Mutating a minibinder against a GAF domain-containing protein

The binder covers a largely nonpolar surface near the N-terminus of a GAF domain-containing protein from Chloroflexota. This surface consists of a short helix, the loops on either side of it and the beginning of a strand.

Target sequence: MESPLDSGNPPVMLLAAFTEAFPDHVMQFLTRAPGREMWVAASYSSDEAVTLVAPEVEGRATFNLQSAKIKQTITRRPLPRWARYPVGVTMLLVQDGLDLIGLNMLVMGNEPPGPRFDYGSGMAVAALWHDLYQLDYTIDTLIDIVDRTRREYVENNE

Starting binder, a 90-residue minibinder: NKKKEKRREKLYKIARKLLKEIQKKLKEEPKKFKENGKEGLEELKESVKEMHDELLEEYSDEEVKKKADKILKQLDAYIEIEVKKIVRKQ

Predicted structure:
């Protein structure tokens, strides 16, 4: 199968996947995780929740501020493992002053399933939040955020 | 099913051609977007729409045409996003 990644360009499949996941929405943001083959596309939603879709792992999860504090979806189910990095980076950014707003997010890339995909998704989502608020970042500042997320959110199991 | 899969393949082919043309145009003339991003943006959107319409004349399947129109809206958004990135890079 053709790789969804092309020298810094988003995969063609991302456009179709976003349309399928959010048929009434047109993407308003598209961000690549620096140094990784992961992308996130997003549109504003009508509520104050974030819906994450990861078609490559058949994943969908919705969270808000309250559910994320206890590592759950809005339906009170434990966050699936793939979603903990994107949700966790969002929560750390909120702790640092970011306003959480409702978004429809789709994550897609050519990272292998498992820890690399999960970490890369966190990098992409952290970058997207910075782009949305027109905040500067470097690969190193995003790595610092995601490494903090791993310690304080993902691997903090109590 | 097989008919749905064949439609998806046709849609993918159209979308790939359009995306490749967008990427080519963005790489060939980045100054055009840096100096007057709005005019460059609208010219690229119009060029992509013309190519989209020409490609659809080759296909008679109405379901493919409807889905390709939805993808064109995402391509317009992609163009807007990428032009913004070019303008920001100074």
């Amino acid at each position: 199968m053709e790789s969804p990644l092309d020298s810094g360009n988003p995969p063609v499949m991302l456009l179709a996947a976003f349309t399928e996941a959010f048929p009434d929405h047109v993407m308003q943001f598209l961000t690549r995780a620096p140094g990784r083959e992961m992308w996130v596309a997003a549109s504003y939603s009508s509520d104050e929740a974030v819906t994450l879709v990861a078609p490559e792992v058949e994943g969908r999860a919705t969270f808000n501020l309250q559910s994320a504090k206890i590592k759950q979806t809005i339906t009170r189910r434990p966050l699936p493992r793939w979603a903990r990095y994107p949700v966790g980076v969002t929560m750390l950014l909120v702790q640092d002053g970011l306003d959480l707003i409702g978004l429809n997010m789709l994550v897609m890339g050519n990272e292998p399933p498992g820890p690399r995909f999960d970490y890369g998704s966190g990098m992409a989502v952290a970058a997207l939040w910075h782009d949305l608020y027109q905040l500067d970042y470097t690969i190193d500042t995003l790595i610092d955020i995601v490494d903090r997320t791993r310690r304080e959110y993902v691997e903090n199991n109590e | 099913n097989k008919k749905k899969e064949k439609r998806r393949e046709k849609l993918y082919k159209i979308a790939r051609k359009l995306l490749k043309e967008i990427q080519k145009k963005l790489k060939e003339e980045p100054k055009k977007f840096k100096e007057n991003g709005k005019e460059g943006l609208e010219e690229l959107k119009e060029s992509v729409k013309e190519m989209h319409d020409e490609l659809l004349e080759e296909y008679s399947d109405e379901e493919v045409k409807k889905k390709a129109d939805k993808i064109l809206k995402q391509l317009d958004a992609y163009i807007e996003i990428e032009v913004k990135k070019i303008v920001r890079k100074q």

Every structure and outcome here is computed, and none is measured. At the start, the binder's first helix meets the target's N9, V12 and M13, while its fourth helix runs across the target from P10 to L30. In each round, a script mutates the best binder so far, called the parent sequence, and the variant is compared with that parent. Mutations are always in the binder.

Round 1 makes I71L, Q74N and I81V, all in the fourth helix. I71 rests on the target's A16, and I81 on its Q28, F29 and L30. Q74 lies against the target's V26 and hydrogen bonds to T19 and the backbone of H25 and M27. The predicted effect on binding is favorable, and this variant becomes the parent sequence.

L71 reaches the target's L15 as well as A16, the shorter N74 keeps the bonds to T19 and M27, and V81 only grazes L30. The binder shifts, bringing R8 and L11 against the target's E20 and K67 into a salt bridge with it. It gives up the hydrogen bonds from Q23 to the target's N9 and from K85 to L30, along with L75's contact with L15. The new seating may suit the target helix better, but no single mutation can be credited.

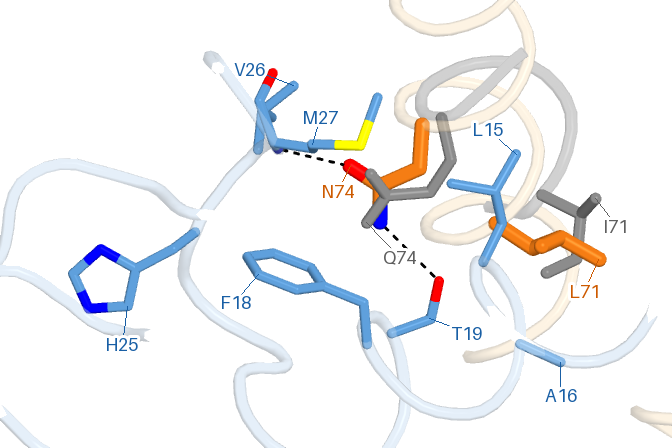
Q74N and I71L near the target's L15, A16, T19 and M27, with old side chains in gray, new ones in orange and target residues in blue. Here and below, any dashes link polar atoms that lie close in one sampled model; the text follows the consensus of the predictions, so the two can differ.

Round 2 makes Q23K in the first helix, where the glutamine lies against the target's N9. Bearing this substitution, the binder is predicted to bind less strongly, and the parent stays. K23 hardly reaches N9. A neutral amide, able both to donate and to accept hydrogen bonds, may fit this loop better than a long, charged side chain.

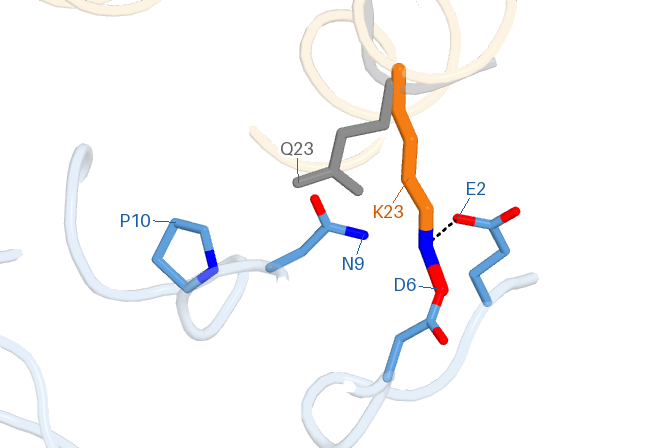
Q23K beside the target's D6, N9 and P10.

Round 3 combines R16W, K73A and N74L. R16 contacts the target's V12, K73 contacts V26, and N74 bonds to T19 and the M27 backbone. Predicted affinity goes down sharply, and the mutations are dropped. The variant cannot be placed reliably on the target. Leucine cannot make asparagine's side-chain hydrogen bonds, which is one possible cause among the three changes.

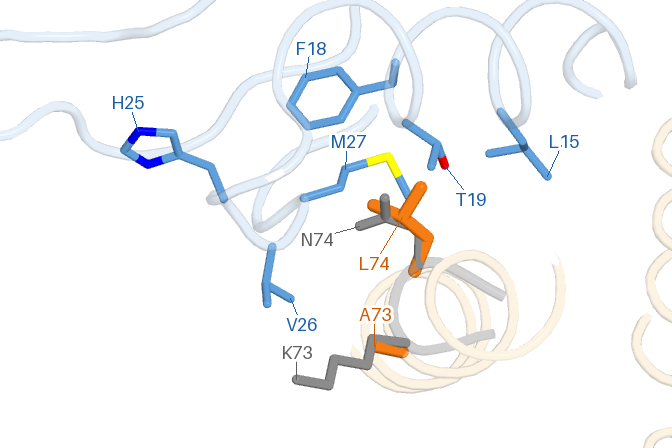
N74L and K73A near the target's T19, V26 and M27.

Round 4 makes R8K, replacing an arginine that leans on the target's E20. The modelled grip neither tightens nor loosens appreciably, so the parent is retained. K8 has no lasting contact with the target, while the binder's A15 settles against the target's A16. The arginine's contact with E20 appears dispensable here.

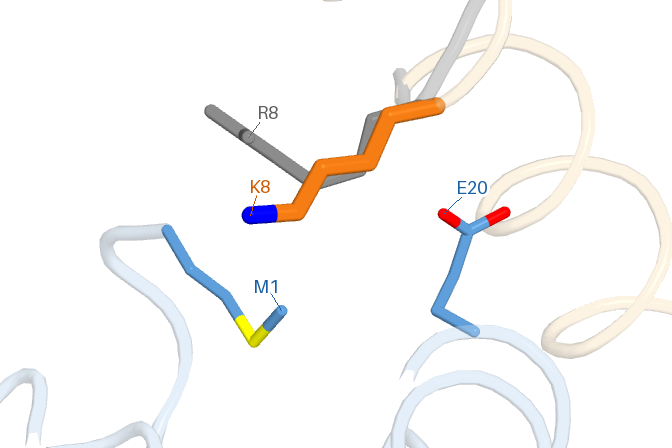
R8K with the target's M1 and E20.

Round 5 makes Y12A, A15L and E82A. Y12 covers the target's M13 and A16, A15 brushes A16, and E82 brushes L30. Carrying these, the binder is predicted to bind far worse than the parent sequence, which stays. No dependable bound structure emerges. Removing the ring could leave a hollow and the leucine could crowd the target helix, but neither effect can be separated from E82A.

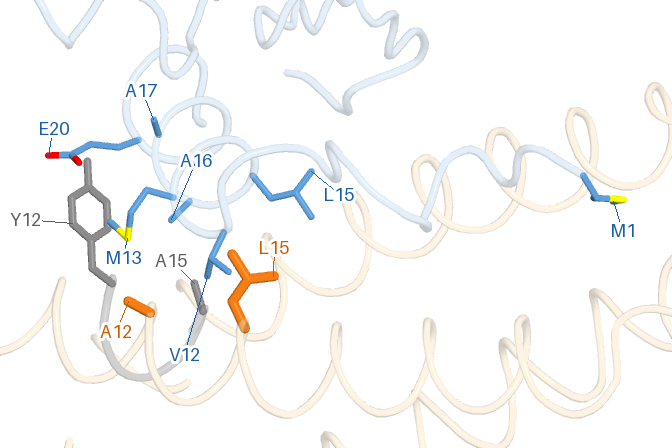
Y12A and A15L facing the target's V12, M13 and A16.

Round 6 makes R8Y, Y12L and D76L. R8 touches the target's E20, Y12 covers M13 and A16, and D76 has no regular partner on the target. Together they have essentially no predicted effect and are not kept. Y8 still meets E20, L12 holds M13 alone, and L76 stays out of the interface. The binder's Q23 regains its hydrogen bond to the target's N9. Leucine seems able to stand in at position 12, at least with these companions.

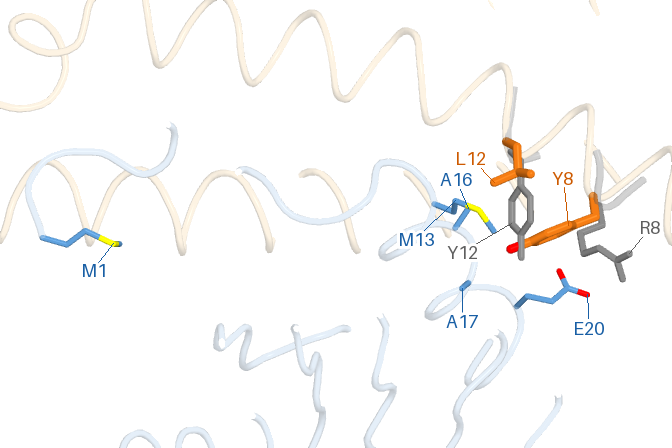
Y12L and R8Y near the target's M13, A16 and E20.

Round 7 makes K85Q, late in the fourth helix, where the lysine has no persistent contact with the target. With this substitution, the binder is expected to bind much less strongly, and the parent stands. Q85 makes no persistent contact either. A positive charge is gone, but the contacts do not explain the result.

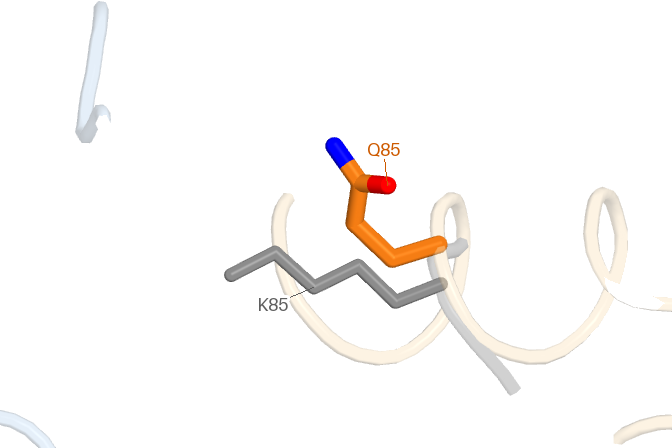
K85Q, with no target residue close enough to be drawn.

Round 8 makes R16W alone, replacing the arginine that rests on the target's V12. Predicted affinity falls steeply, and the mutation is discarded. W16 still touches V12, but the binder's R8 loses the target's E20. A broad, rigid ring may fit less easily here than a flexible chain with a charged tip. This mutation could by itself account for much of the loss in round 3.

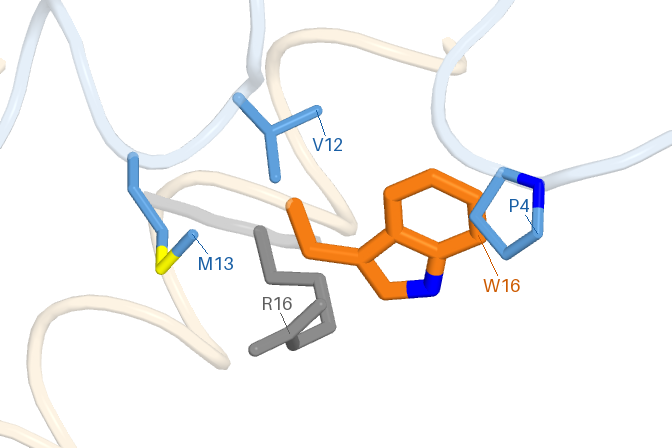
R16W near the target's P4, V12 and M13.

Round 9 makes E82D, at a glutamate that only skims the target's L30. The computed grip loosens greatly, so the parent is unchanged. The model no longer settles on a trustworthy complex. The charge is preserved and the side chain is just one carbon shorter, so length may matter, although so faint a contact does not explain the size of the loss.

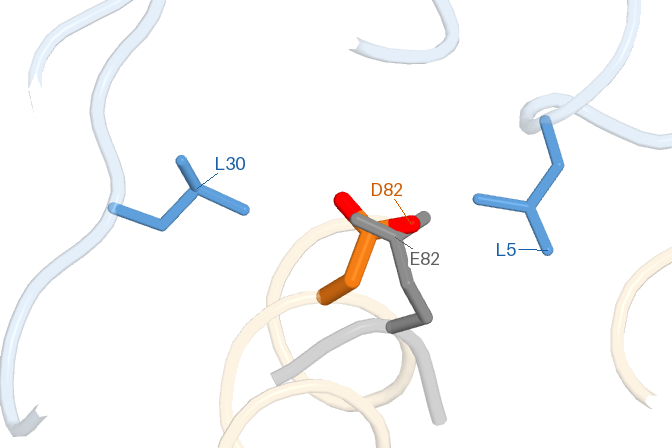
E82D with the target's L5 and L30.

Round 10 combines R16M, L19F and N74M. R16 and L19 both sit against the target's V12, and N74 bonds to T19 and the M27 backbone. Carrying all three, the binder is predicted to bind far worse than the parent sequence, and they are set aside. Its position on the target becomes uncertain. As in round 3, position 74 loses its amide while position 16 also changes, so the cost of breaking those hydrogen bonds remains an inference.

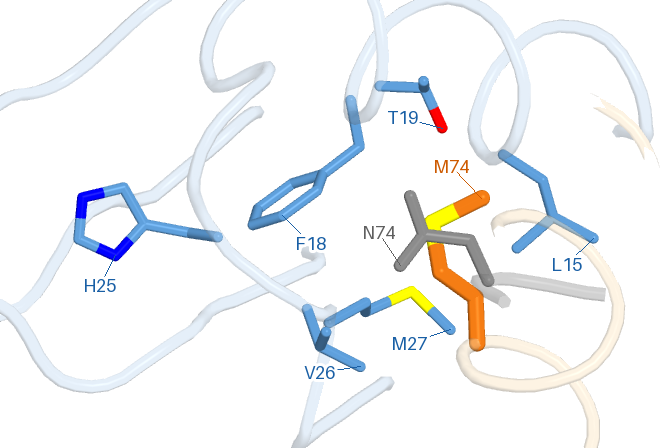
N74M near the target's T19, H25 and M27.

Round 11 makes L11V, L19Q and A77E. L11 contacts the target's E20, L19 contacts V12, and A77 lightly meets V26 and M27. The predicted effect is strongly unfavorable, and the parent remains. No credible binding arrangement is found. An amide and a carboxylate would both face nonpolar side chains, a plausible penalty, though the shorter valine could also contribute.

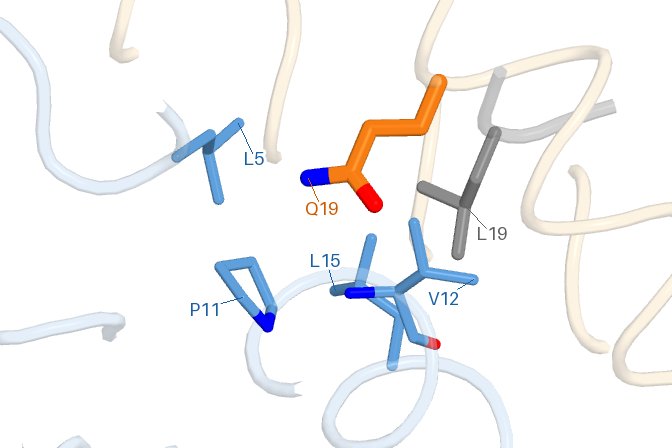
L19Q near the target's P11, V12 and L15.

Round 12 makes A15G in the first helix, where the alanine just brushes the target's A16. Bearing this substitution, the binder is predicted to bind more strongly, and the variant becomes the parent sequence.

G15 itself only skims the target's V12 and A16, and the gains lie elsewhere. Y12 extends to the target's A17, Q23 hydrogen bonds to the P10 backbone, and L75 recovers L15. Glycine usually costs a helix some stability, but losing the methyl group probably lets the binder nestle closer to the target helix. That reading also fits the poor prediction for the variant with leucine here in round 5.

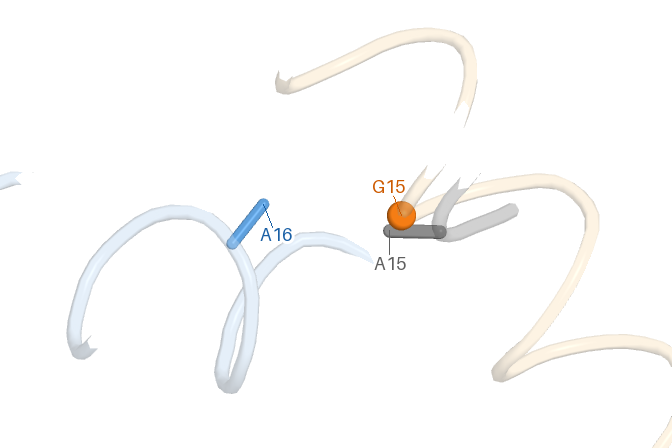
A15G opposite the target's A16.

Round 13 makes Y12L, K70A and K85Q. In the new parent, Y12 spans the target's M13, A16 and A17, K70 lies against P23 and forms a salt bridge with D24, and K85 grazes L30. Predicted affinity goes far down, and none is kept. The complex is too uncertain for contacts to be read. The variant gives up a ring and two positive charges at once, and K85Q was already costly on the previous parent.

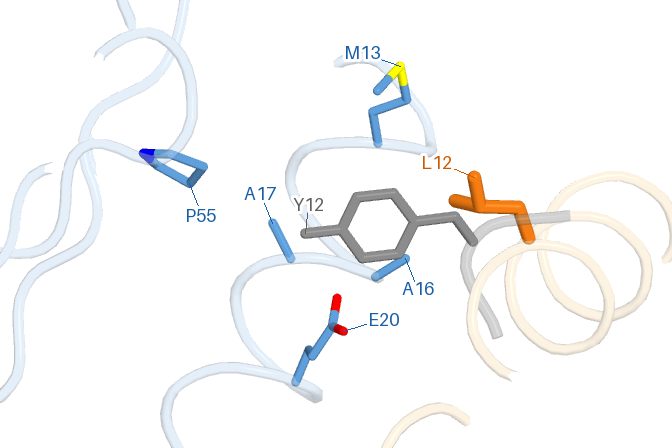
Y12L near the target's M13, A16 and A17.

Round 14 makes Y12L, K49Q and K70A. Y12 and K70 start with the contacts just described, and K49, in the third helix, has no stable contact with the target. The modelled grip loosens markedly, and the parent is retained.

L12 meets the target's V12 and M13 instead of reaching A16 and A17, Q49 stays clear, and A70 merely skims T19. The binder's R8 loses the target's E20, L19 loses L15, and Q23 loses its bond to P10. Since Y12L was tolerated in round 6, suspicion falls on the missing salt bridge, although the parent has changed since then.

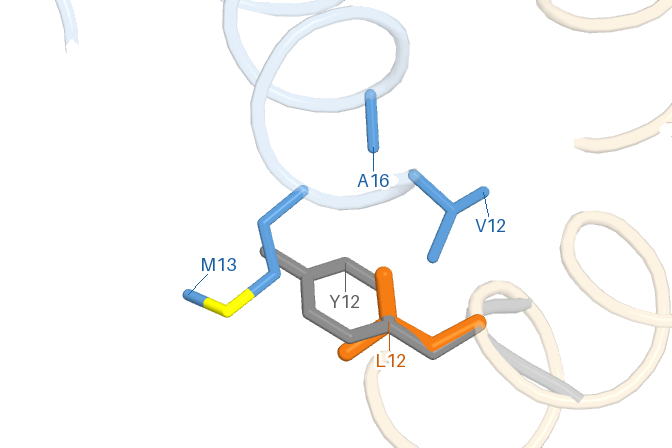
Y12L near the target's V12, M13 and A16, with the old binder laid onto the new pose.

Round 15 makes K70A alone, replacing the lysine that meets the target's P23 and D24. Carrying it, the binder is predicted to bind far worse than the parent sequence, which stays.

A70 makes only faint contact with the target's T19. Q23 trades the P10 backbone for a hydrogen bond to N9, R8 leaves E20, and Y12 leaves A17. Lysine offers a hydrocarbon stretch for the proline and a charge for the aspartate, which likely anchors the binder's whole placement. This mutation is enough for a large loss like those of rounds 13 and 14.

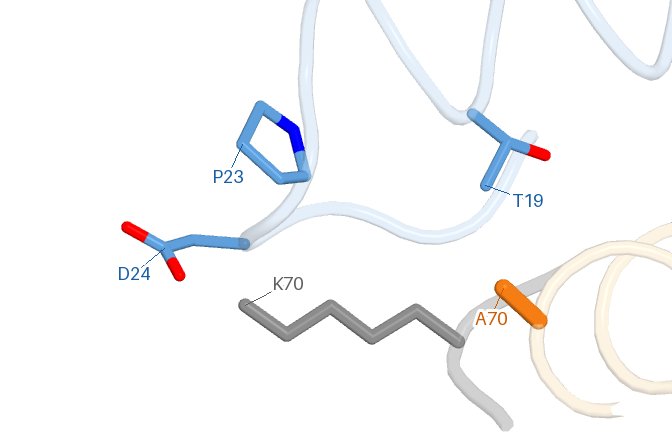
K70A near the target's T19, P23 and D24.

Round 16 makes K85Q on the current parent, where the lysine grazes the target's L30. The predicted effect is strongly unfavorable, and the lysine is kept. Q85 loses that light touch, and the binder's K73 leaves the target's V26. The result agrees with round 7, but these small contact changes hardly account for it.

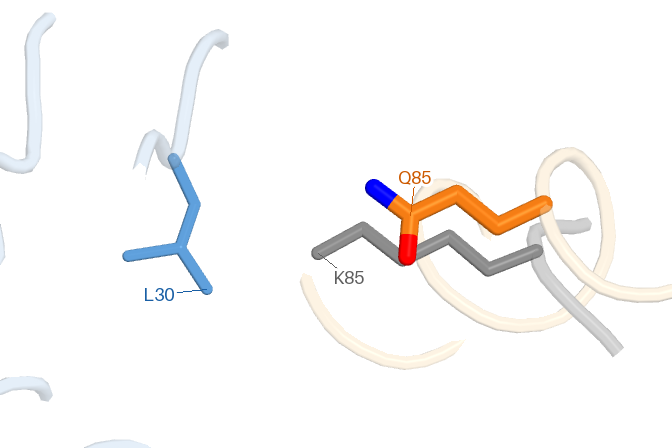
K85Q beside the target's L30.

Round 17 makes Q23K, with the glutamine now both resting on the target's N9 and bonding to the P10 backbone. Bearing this substitution, the binder is expected to bind much less strongly, and the parent stands.

K23 hydrogen bonds to N9, and R8 gains a salt bridge with the target's E20, but L75 loses L15 and Y78 loses P10. The new polar contacts apparently do not repay the lost backbone bond and nonpolar packing. The penalty is larger than in round 2, perhaps because the glutamine now does more.

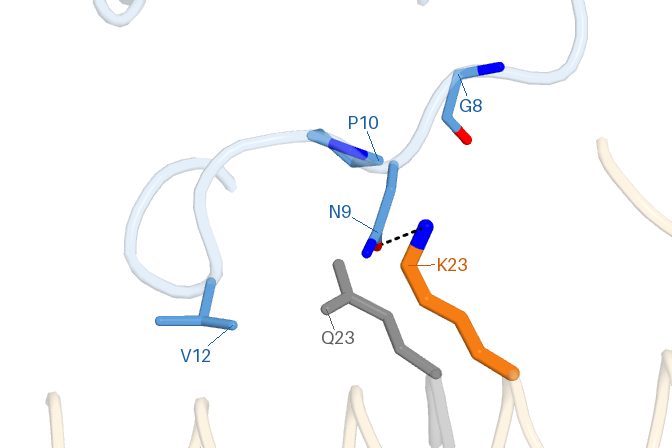
Q23K near the target's N9, P10 and V12.

The best design overall comes from round 12. It carries A15G, I71L, Q74N and I81V, has a confidently modelled interface, and is predicted to bind far better than the starting binder.

Final sequence: NKKKEKRREKLYKIGRKLLKEIQKKLKEEPKKFKENGKEGLEELKESVKEMHDELLEEYSDEEVKKKADKLLKNLDAYIEVEVKKIVRKQ

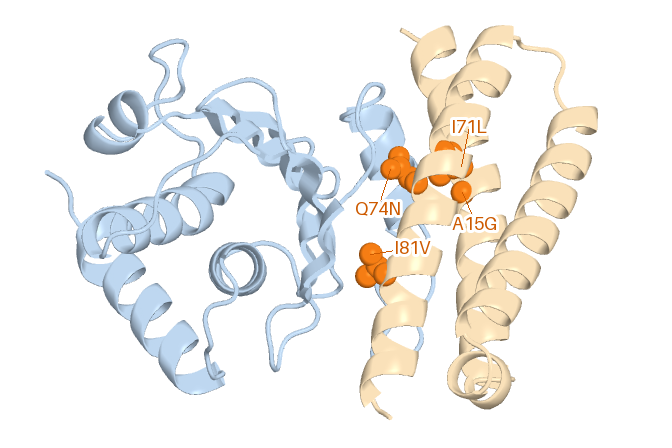
The whole final complex, with the target in pale blue, the binder in pale orange and side chains that differ from the start as orange spheres.

Against this target, the predictions favor a close nonpolar fit around its short helix, with glycine at binder position 15 opposite the target's A16. The binder's Y12 covers the target's M13, A16 and A17, while L19, L71, L75 and Y78 gather around its L15. Leucine can serve at position 12 in one combination, and L71, L75 and Y78 are supported by their contacts rather than by isolated mutations.

Around that core, the predictions favor specific polar side chains: lysine at 70 for the target's P23 and D24, glutamine at 23 for N9 and the P10 backbone, and arginine at 16 over V12. Asparagine at 74 bonds to the target's T19 and M27 backbone, and lysine at 67 pairs with E20, though neither is tested alone. Position 8 is more forgiving.

The predictions disfavor tryptophan at 16, lysine at 23 and alanine at 70. Less certainly, since they appear only in combinations, they disfavor bulk at 15, nonpolar residues at 74, and glutamine at 19 or glutamate at 77. They also favor keeping E82 and K85, where even modest changes are costly despite little contact with the target.